# Designing a minibinder against an oxidoreductase

A phenylalanine stands out on the target, an oxidoreductase, offering its aromatic ring to several binder side chains. The site also includes a loop rich in leucine and proline and a largely nonpolar helix with charged residues at one end.

Target sequence: MELPEDAILPLPPPFMFACGECAALLASLAEAIRRDEGCFYEQLAVARHIAAAHPEDIPPPHTSGCTRCPQYAGRSDIEDVWAEHRARDLFLHESVARLL

Starting minibinder, 79 residues: EDMIEELEKVKTFREMMKLNKKVIKEVKRLLEKGDRRKAIKLYIESLALFMLFIIEEGVSEKDKEKGAKFLDEVRKLIQ

Computed backbone of the complex, before any changes:
């Protein structure tokens, strides 16, 4: 297995279960997935919300197997994009998203 | 597909949790057919419903744990 099980299809951490907006955005994502018409915007909305509303909960930078984290590191002009990239670890890793 | 349609009709946490066994059975069936994509869709739908009901209904901590164990079982089958 290329990645830990939790990193591929994680169970969201408790703060997301206590946040109405996280739940609503994940519900919108689930609806988009049901319609099978693409769900990229809904995934981005979840990631953006977490980065903006829960910055203290953003996972740490990836240390192996990730080409994006080294490119983002040290670039203050894209800190929000880097945070969004890492936030995906909490709900939908990109390897799983590719299947959707 | 029928399982996702059943989940769309669920209105409460209790109704969702009554479907636990059916969801697990359907996930296993989909994986046997090699349809990992639909199994993932079913997990995400279940997750979204569980999160919404927890917030809307003020579900007890014991019931939150039952729901979390259910979701953990489903995701481990898929991974």
């Amino acid at each position: 297995m290329e990645l830990p099980e939790d990193a591929i299809l994680p169970l969201p951490p408790p703060f997301m279960f206590a946040c109405g907006e996280c739940a609503a955005l994940l519900a919108s994502l689930a609806e988009a997935i049901r319609r099978d018409e693409g769900c990229f915007y809904e995934q981005l909305a979840v990631a953006r919300h977490i980065a903006a509303a829960h910055p203290e909960d953003i996972p740490p930078p990836h240390t192996s197997g990730c080409t994006r984290c080294p490119q983002y590191a040290g670039r203050s002009d894209i800190e929000d994009v880097w945070a969004e990239h890492r936030a995906r670890d909490l709900f939908l890793h990109e390897s799983v998203a590719r299947l959707l | 597909e029928d399982m996702i349609e059943e989940l769309e009709k669920v209105k409460t946490f209790r109704e969702m949790m009554k479907l636990n066994k059916k969801v697990i059975k359907e996930v296993k069936r989909l994986l046997e057919k090699g349809d990992r994509r639909k199994a993932i869709k079913l997990y995400i739908e279940s997750l979204a419903l569980f999160m919404l009901f927890i917030i809307e209904e003020g579900v007890s901590e014991k019931d939150k744990e039952k729901g979390a164990k259910f979701l953990d079982e489903v995701r481990k089958l898929i991974q």

The binder meets this surface mainly through helices 3 and 4. All structures and binding effects here are computed, and none has been measured.

## Trial 1: Tyr43Asp/Glu45Gln/Met51Phe

On binder helix 3, Tyr43 touches target Leu9 and hydrogen-bonds to Pro10's backbone, Glu45 pairs with target Arg34, and Met51 nestles among target Met16, Phe17, Cys22, Ala23 and Leu26. What happens when all three change?

Prediction: The modelled interaction gets much weaker. No reliable pose emerges, so the cause is uncertain, though losing the tyrosine ring or crowding the methionine's niche could contribute.

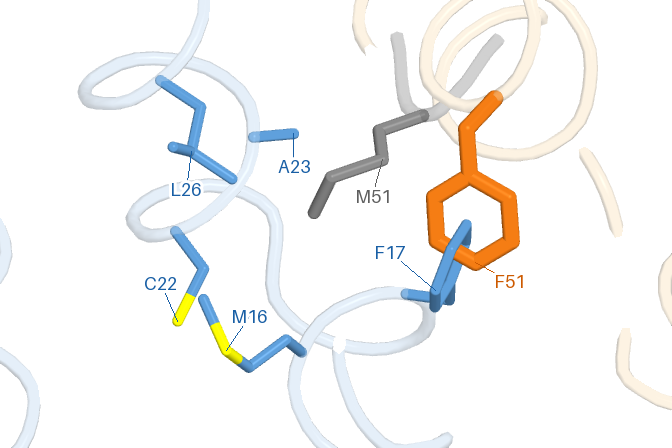
Met51Phe overlaid on the earlier pose near target Phe17 and Leu26, with the old side chain gray, the new one orange and target residues blue. Each close-up shows one of several predicted models, with close polar atoms joined by dashes; only those that persist from model to model count as bonds in the text.

## Trial 2: Ala68Thr/Ile78Met/Gln79Glu

Binder helix 4 grazes target Leu11 with Ala68 and meets target Leu9 with Ile78, while the binder's terminal Gln79 rests against target Glu5. How do these replacements fare?

Prediction: Together they are predicted to be very damaging, and the binder cannot be placed with confidence. The new glutamate might repel target Glu5 and Asp6, but its effect is not isolated.

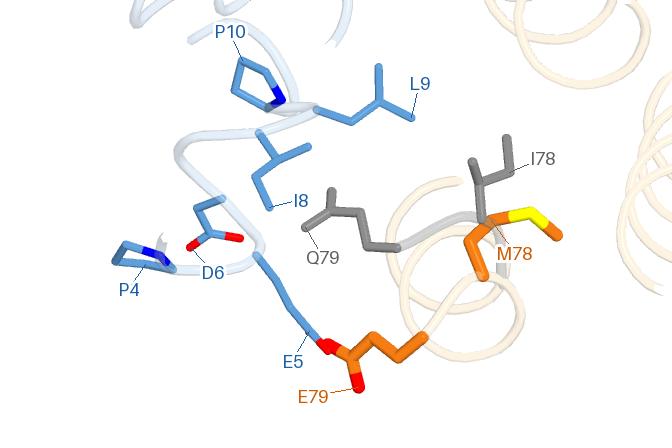
Gln79Glu and Ile78Met overlaid on the earlier pose, beside target Glu5, Asp6 and Leu9.

## Trial 3: Leu71Ile

Leu71, on binder helix 4, lies against target Leu11. Does moving its branch point matter?

Prediction: The edit is predicted to be tolerated, with no clear gain, and is not kept. Ile71 still meets target Leu11, suggesting that either nonpolar shape serves.

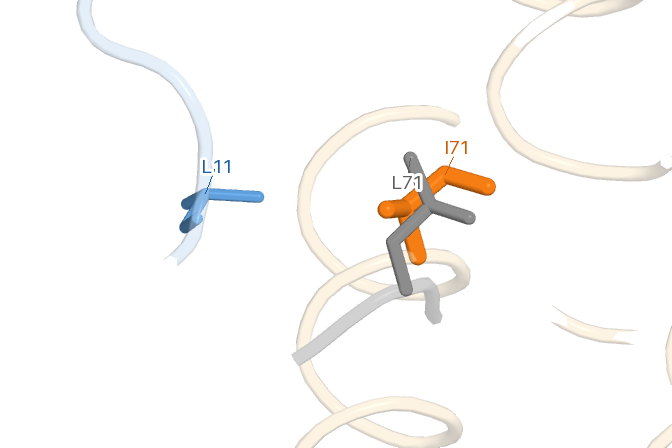
Leu71Ile beside target Leu11.

## Trial 4: Gln79Asn

The binder's last residue, Gln79, leans on target Glu5. What does a shorter amide do?

Prediction: It is predicted to strengthen binding, and this variant becomes the running best. Asn79 contacts target Ile8 and Leu9, and both it and binder Arg75 now hydrogen-bond to Leu9's backbone. Loops often leave backbone groups available, and the shorter side chain seems better placed to meet them.

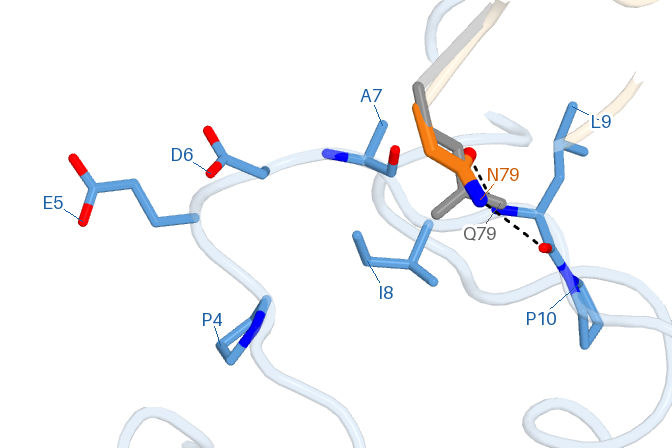
Gln79Asn along the target loop containing Glu5, Ile8 and Leu9.

## Trial 5: Ile40Tyr

Ile40, on binder helix 3, sits among target Leu9, Val96, Leu99 and Leu100. How does tyrosine compare?

Prediction: Predicted affinity decreases sharply, so isoleucine stays. Tyr40 loses target Leu100 while keeping the other neighbours. A long ring with a polar tip probably fits this aliphatic cluster less well than a compact, branched side chain.

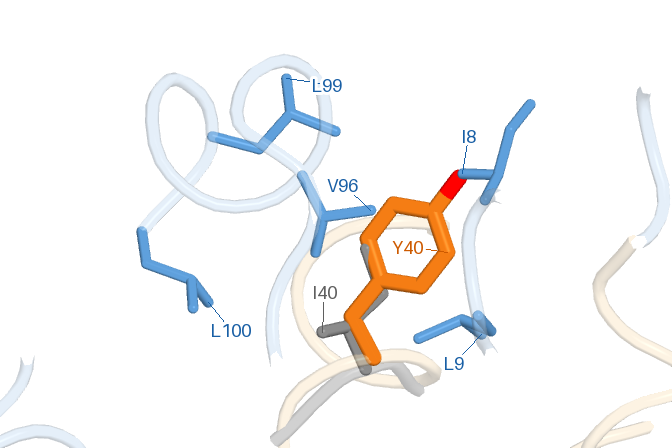
Ile40Tyr among target Leu9, Val96, Leu99 and Leu100.

## Trial 6: Tyr43Leu/Ala48Met/Ile55Trp

Along binder helix 3, Tyr43 engages target Leu9 and Pro10, Ala48 lightly brushes target Leu26, Ala27 and Ala30, and Ile55 meets target Phe17 and Cys19. What follows from these hydrophobic replacements?

Prediction: They are predicted to weaken binding greatly, leaving no dependable pose. Leucine cannot make tyrosine's hydrogen bond, and extra bulk at 48 or 55 may hold the helix away. Any of these could be responsible.

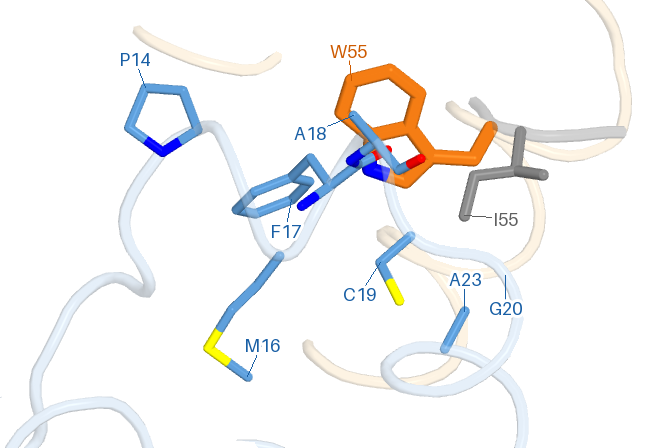
Ile55Trp superimposed on the earlier pose near target Phe17, Cys19 and Gly20.

## Trial 7: Leu47Ile

Leu47, midway along binder helix 3, touches target Pro12 and Phe17. What changes with its isomer?

Prediction: Predicted affinity stays about level, and the running best stands. Ile47 keeps target Pro12 but gives up Phe17. Binder Met51 now also reaches that proline, one of several adjustments that may even out.

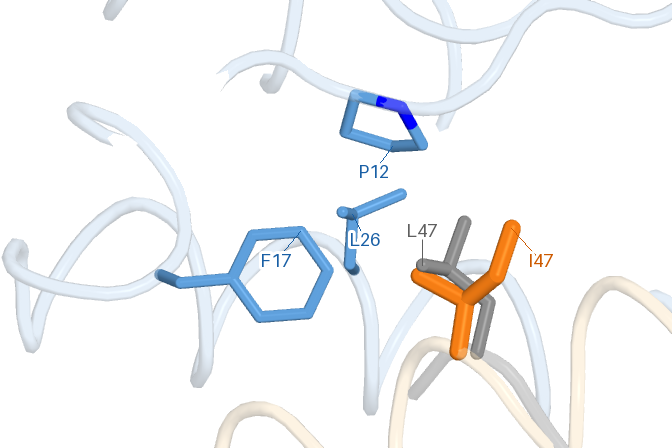
Leu47Ile with target Pro12, Phe17 and Leu26.

## Trial 8: Glu8Tyr/Glu45Trp/Ile78Met

Binder Glu8, on helix 1, and Glu45 both form salt bridges with target Arg34, while binder Ile78 touches target Leu9. What comes of two aromatics and a methionine?

Prediction: The modelled interaction gets far weaker. Tyr8's backbone and Trp45 still reach the arginine, and Met78 the leucine, but the binder shifts. Its Ile4 leaves target Arg34, and its Arg37 loses polar bonds to target Asp36 and Leu99. The rings may force this movement, although Ile78Met, also present in trial 2, remains a suspect.

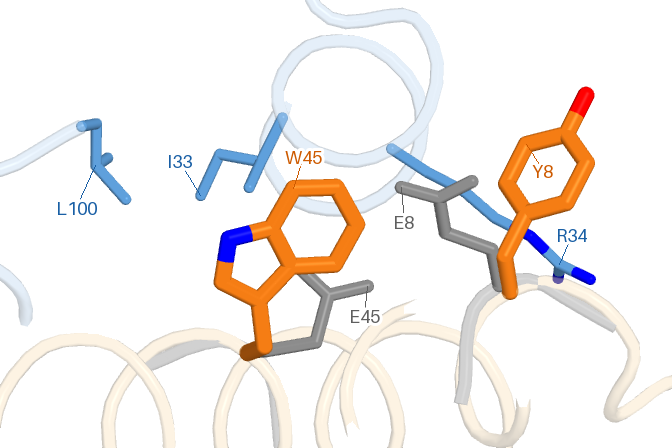
Glu45Trp and Glu8Tyr near target Ile33 and Arg34, with the old binder overlaid on the new pose.

## Trial 9: Tyr43Ile

Binder Tyr43 lies on target Leu9 and hydrogen-bonds to the backbone of Pro10. What if it alone becomes isoleucine?

Prediction: This is predicted to be severely damaging, with no trustworthy pose to inspect. Tyrosine's reach and hydroxyl probably matter beyond simple hydrophobicity, a reading consistent with the aspartate and leucine variants.

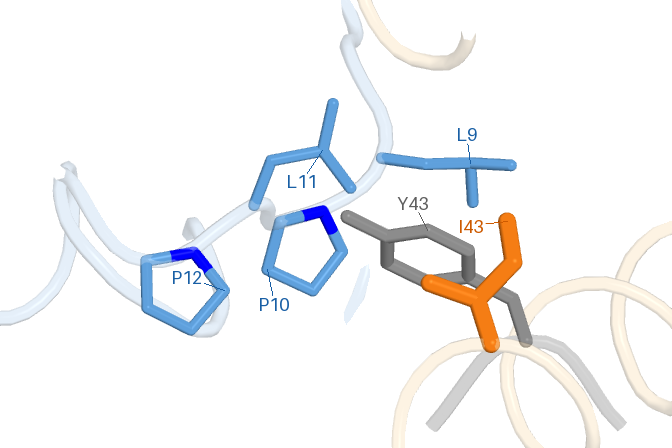
Tyr43Ile beside target Leu9, Pro10, Leu11 and Pro12.

## Trial 10: Ile44Tyr

Ile44, on binder helix 3, contacts target Ala30 and Ile33. How does tyrosine fare here?

Prediction: Predicted affinity increases, and the edit joins Gln79Asn in the running best. Tyr44 keeps target Ile33, reaches Leu9, Phe91 and Leu92, and hydrogen-bonds to Phe91's backbone. Unlike position 40, this spot apparently offers both room for the ring and a partner for the hydroxyl.

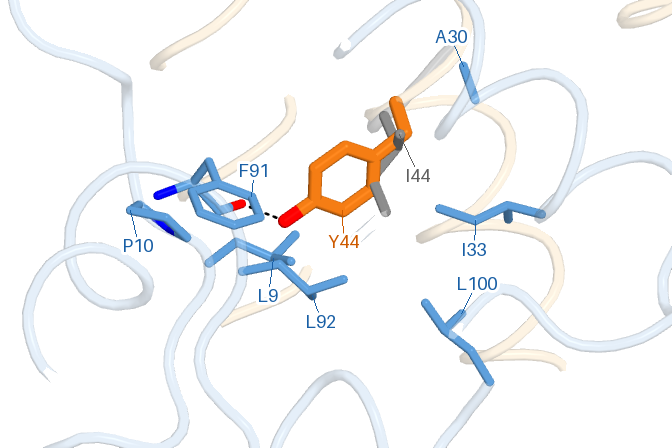
Ile44Tyr among target Leu9, Ile33, Phe91 and Leu92.

## Trial 11: Leu47Phe

Binder Leu47 still rests against target Pro12 and Phe17. What does a ring do beside them?

Prediction: It is predicted to weaken binding substantially, so leucine remains. Phe47 trades target Phe17 for Leu26, while binder Leu52 and Leu71 lose target Ala23 and Leu11, respectively. Since isoleucine is tolerated, the ring's greater bulk probably disturbs the surrounding fit.

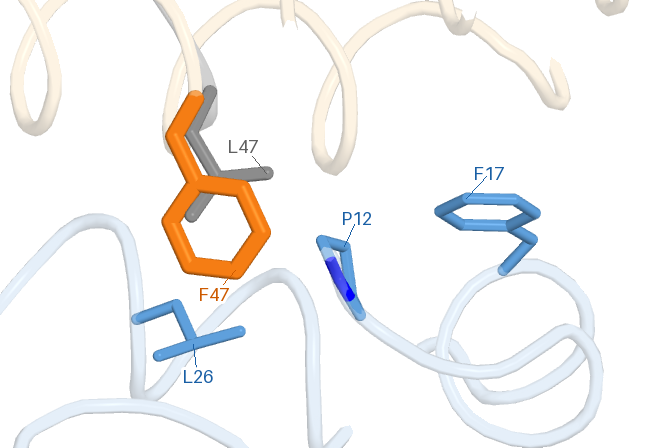
Leu47Phe with target Pro12, Phe17 and Leu26.

## Trial 12: Glu45Ile/Phe50Thr/Ala68Ile

In the binder, Glu45 forms a salt bridge with target Arg34, Phe50 on helix 3 now has no lasting target contact, and Ala68 only skims target Leu11. What is their replacements' net effect?

Prediction: The combination is predicted to be advantageous, and all three edits are carried forward. Ile45 lies against target Arg34, Ile68 reaches target Phe17, and Thr50 stays unengaged. The new nonpolar packing may outweigh the lost salt bridge and binder Leu52's separation from target Ala23 and Ala27, but no single edit can be credited.

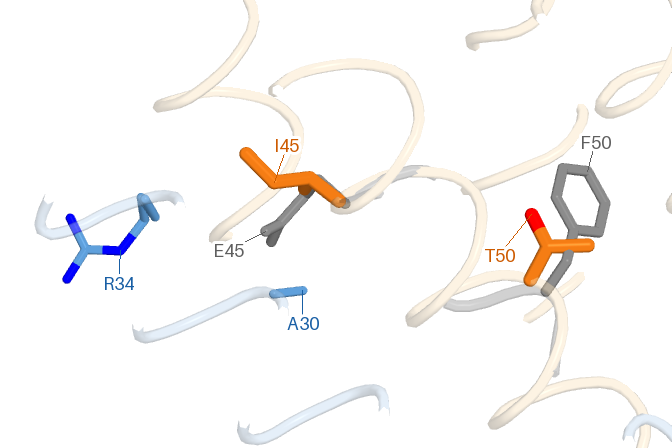
Glu45Ile and Phe50Thr, shown with target Ala30 and Arg34.

## Trial 13: Glu8Gln

Binder Glu8 touches target Arg34 and pairs with its charge. What does a neutral amide change?

Prediction: The modelled interaction is about as strong as before, and the edit is not adopted. Gln8 keeps the contact without the salt bridge, suggesting that this charge pair adds little.

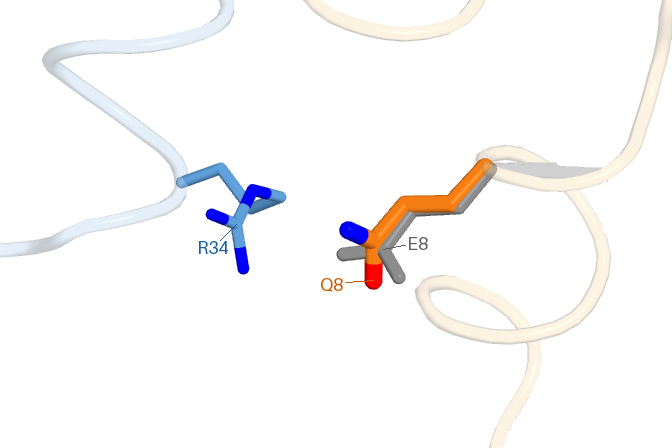
Glu8Gln beside target Arg34.

## Trial 14: Arg37Lys/Thr50Ile/Asp63Glu

Arg37, on binder helix 3, pairs with target Asp36 and hydrogen-bonds to the backbones of Leu99 and Leu100. Binder Thr50 and Asp63 lack consistent target contacts. How does this set compare?

Prediction: It is predicted to be tolerated, leaving the running best unchanged. Lys37 retains the salt bridge and touches target Leu100 without those hydrogen bonds, so positive charge may suffice. The other two positions remain unengaged.

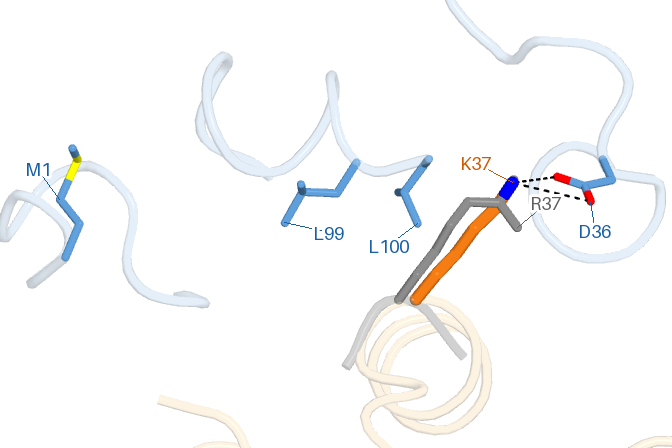
Arg37Lys near target Asp36, Leu99 and Leu100.

## Trial 15: Ile24Lys/Arg37Lys/Ile55Lys

In the binder, Ile24 on helix 2 has no regular target partner, Arg37 pairs with target Asp36, and Ile55 covers target Phe17 through Gly20. What happens with lysine at each?

Prediction: Predicted affinity hardly moves, and none is kept. Lys24 stays free of the target and Lys37 preserves the salt bridge. Lys55 leaves target Phe17 but touches Ala18 and hydrogen-bonds to its backbone, perhaps offsetting the lost packing.

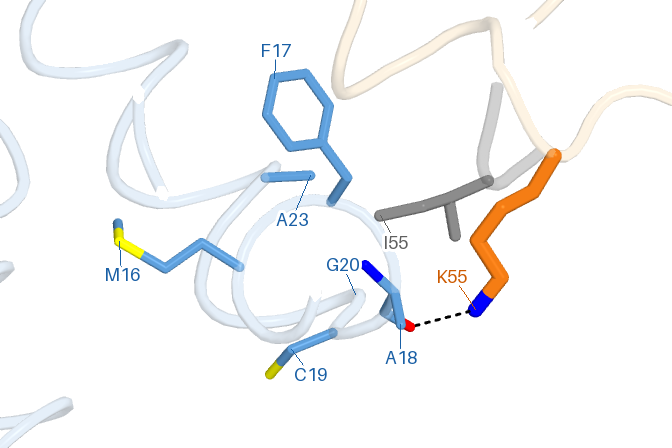
Ile55Lys beside target Phe17, Ala18, Cys19 and Gly20.

## Trial 16: Glu6Lys/Arg37Lys/Leu49Lys

Binder Glu6 on helix 1 and Leu49 on helix 3 make no persistent target contact, whereas Arg37 engages target Asp36, Leu99 and Leu100. What does this added positive charge do?

Prediction: Modelled binding is essentially unchanged, and the running best stays. Lys37 again pairs with target Asp36. The other lysines find no target partner, which probably explains the small effect.

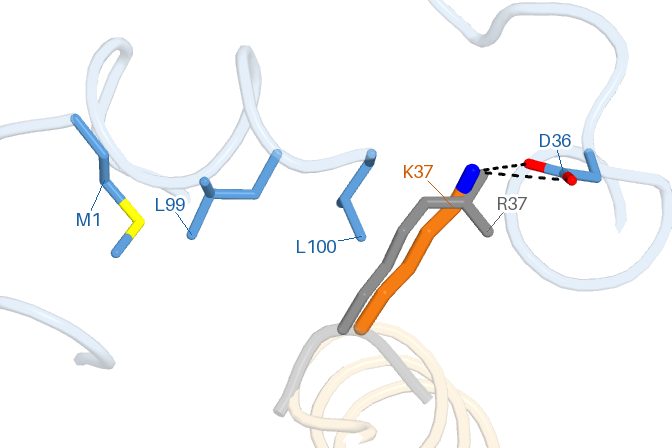
Arg37Lys with target Asp36, Leu99 and Leu100.

## The resulting design: Ile44Tyr/Glu45Ile/Phe50Thr/Ala68Ile/Gln79Asn

The overall best comes from trial 12 and is predicted to bind far more strongly than the start.

Final sequence: EDMIEELEKVKTFREMMKLNKKVIKEVKRLLEKGDRRKAIKLYYISLALTMLFIIEEGVSEKDKEKGIKFLDEVRKLIN

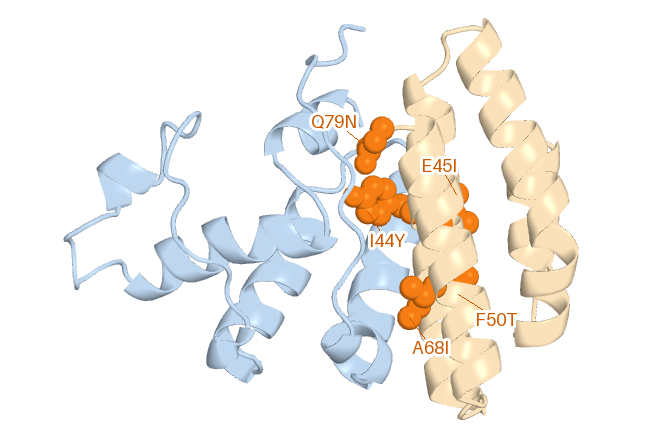
The whole final complex, with the target pale blue, the binder pale orange and side chains that differ from the start as orange spheres.

## What this target wants

The predictions favor a nonpolar face on binder helix 3, supported by hydrogen bonds to the target's backbone. They favor tyrosine at 43 for target Leu9 and Pro10, tyrosine at 44 for target Phe91, and asparagine at 79 for target Leu9. Compact aliphatic side chains suit positions 40 and 47. Binder Leu47, Met51, Ile54, Ile55, Ile68 and Leu71 surround target Phe17, although lysine at 55 is tolerated in one combination.

Charge appears more flexible. Arginine or lysine at 37 serves target Asp36, while target Arg34 seems to accept packing in place of salt bridges.

The predictions argue against replacing binder Tyr43 or putting aromatic rings at 40 and 47. Bulky replacements at 8, 45, 48, 51 and 55, methionine at 78 and glutamate at 79 also warrant caution, though that evidence comes only from combined edits.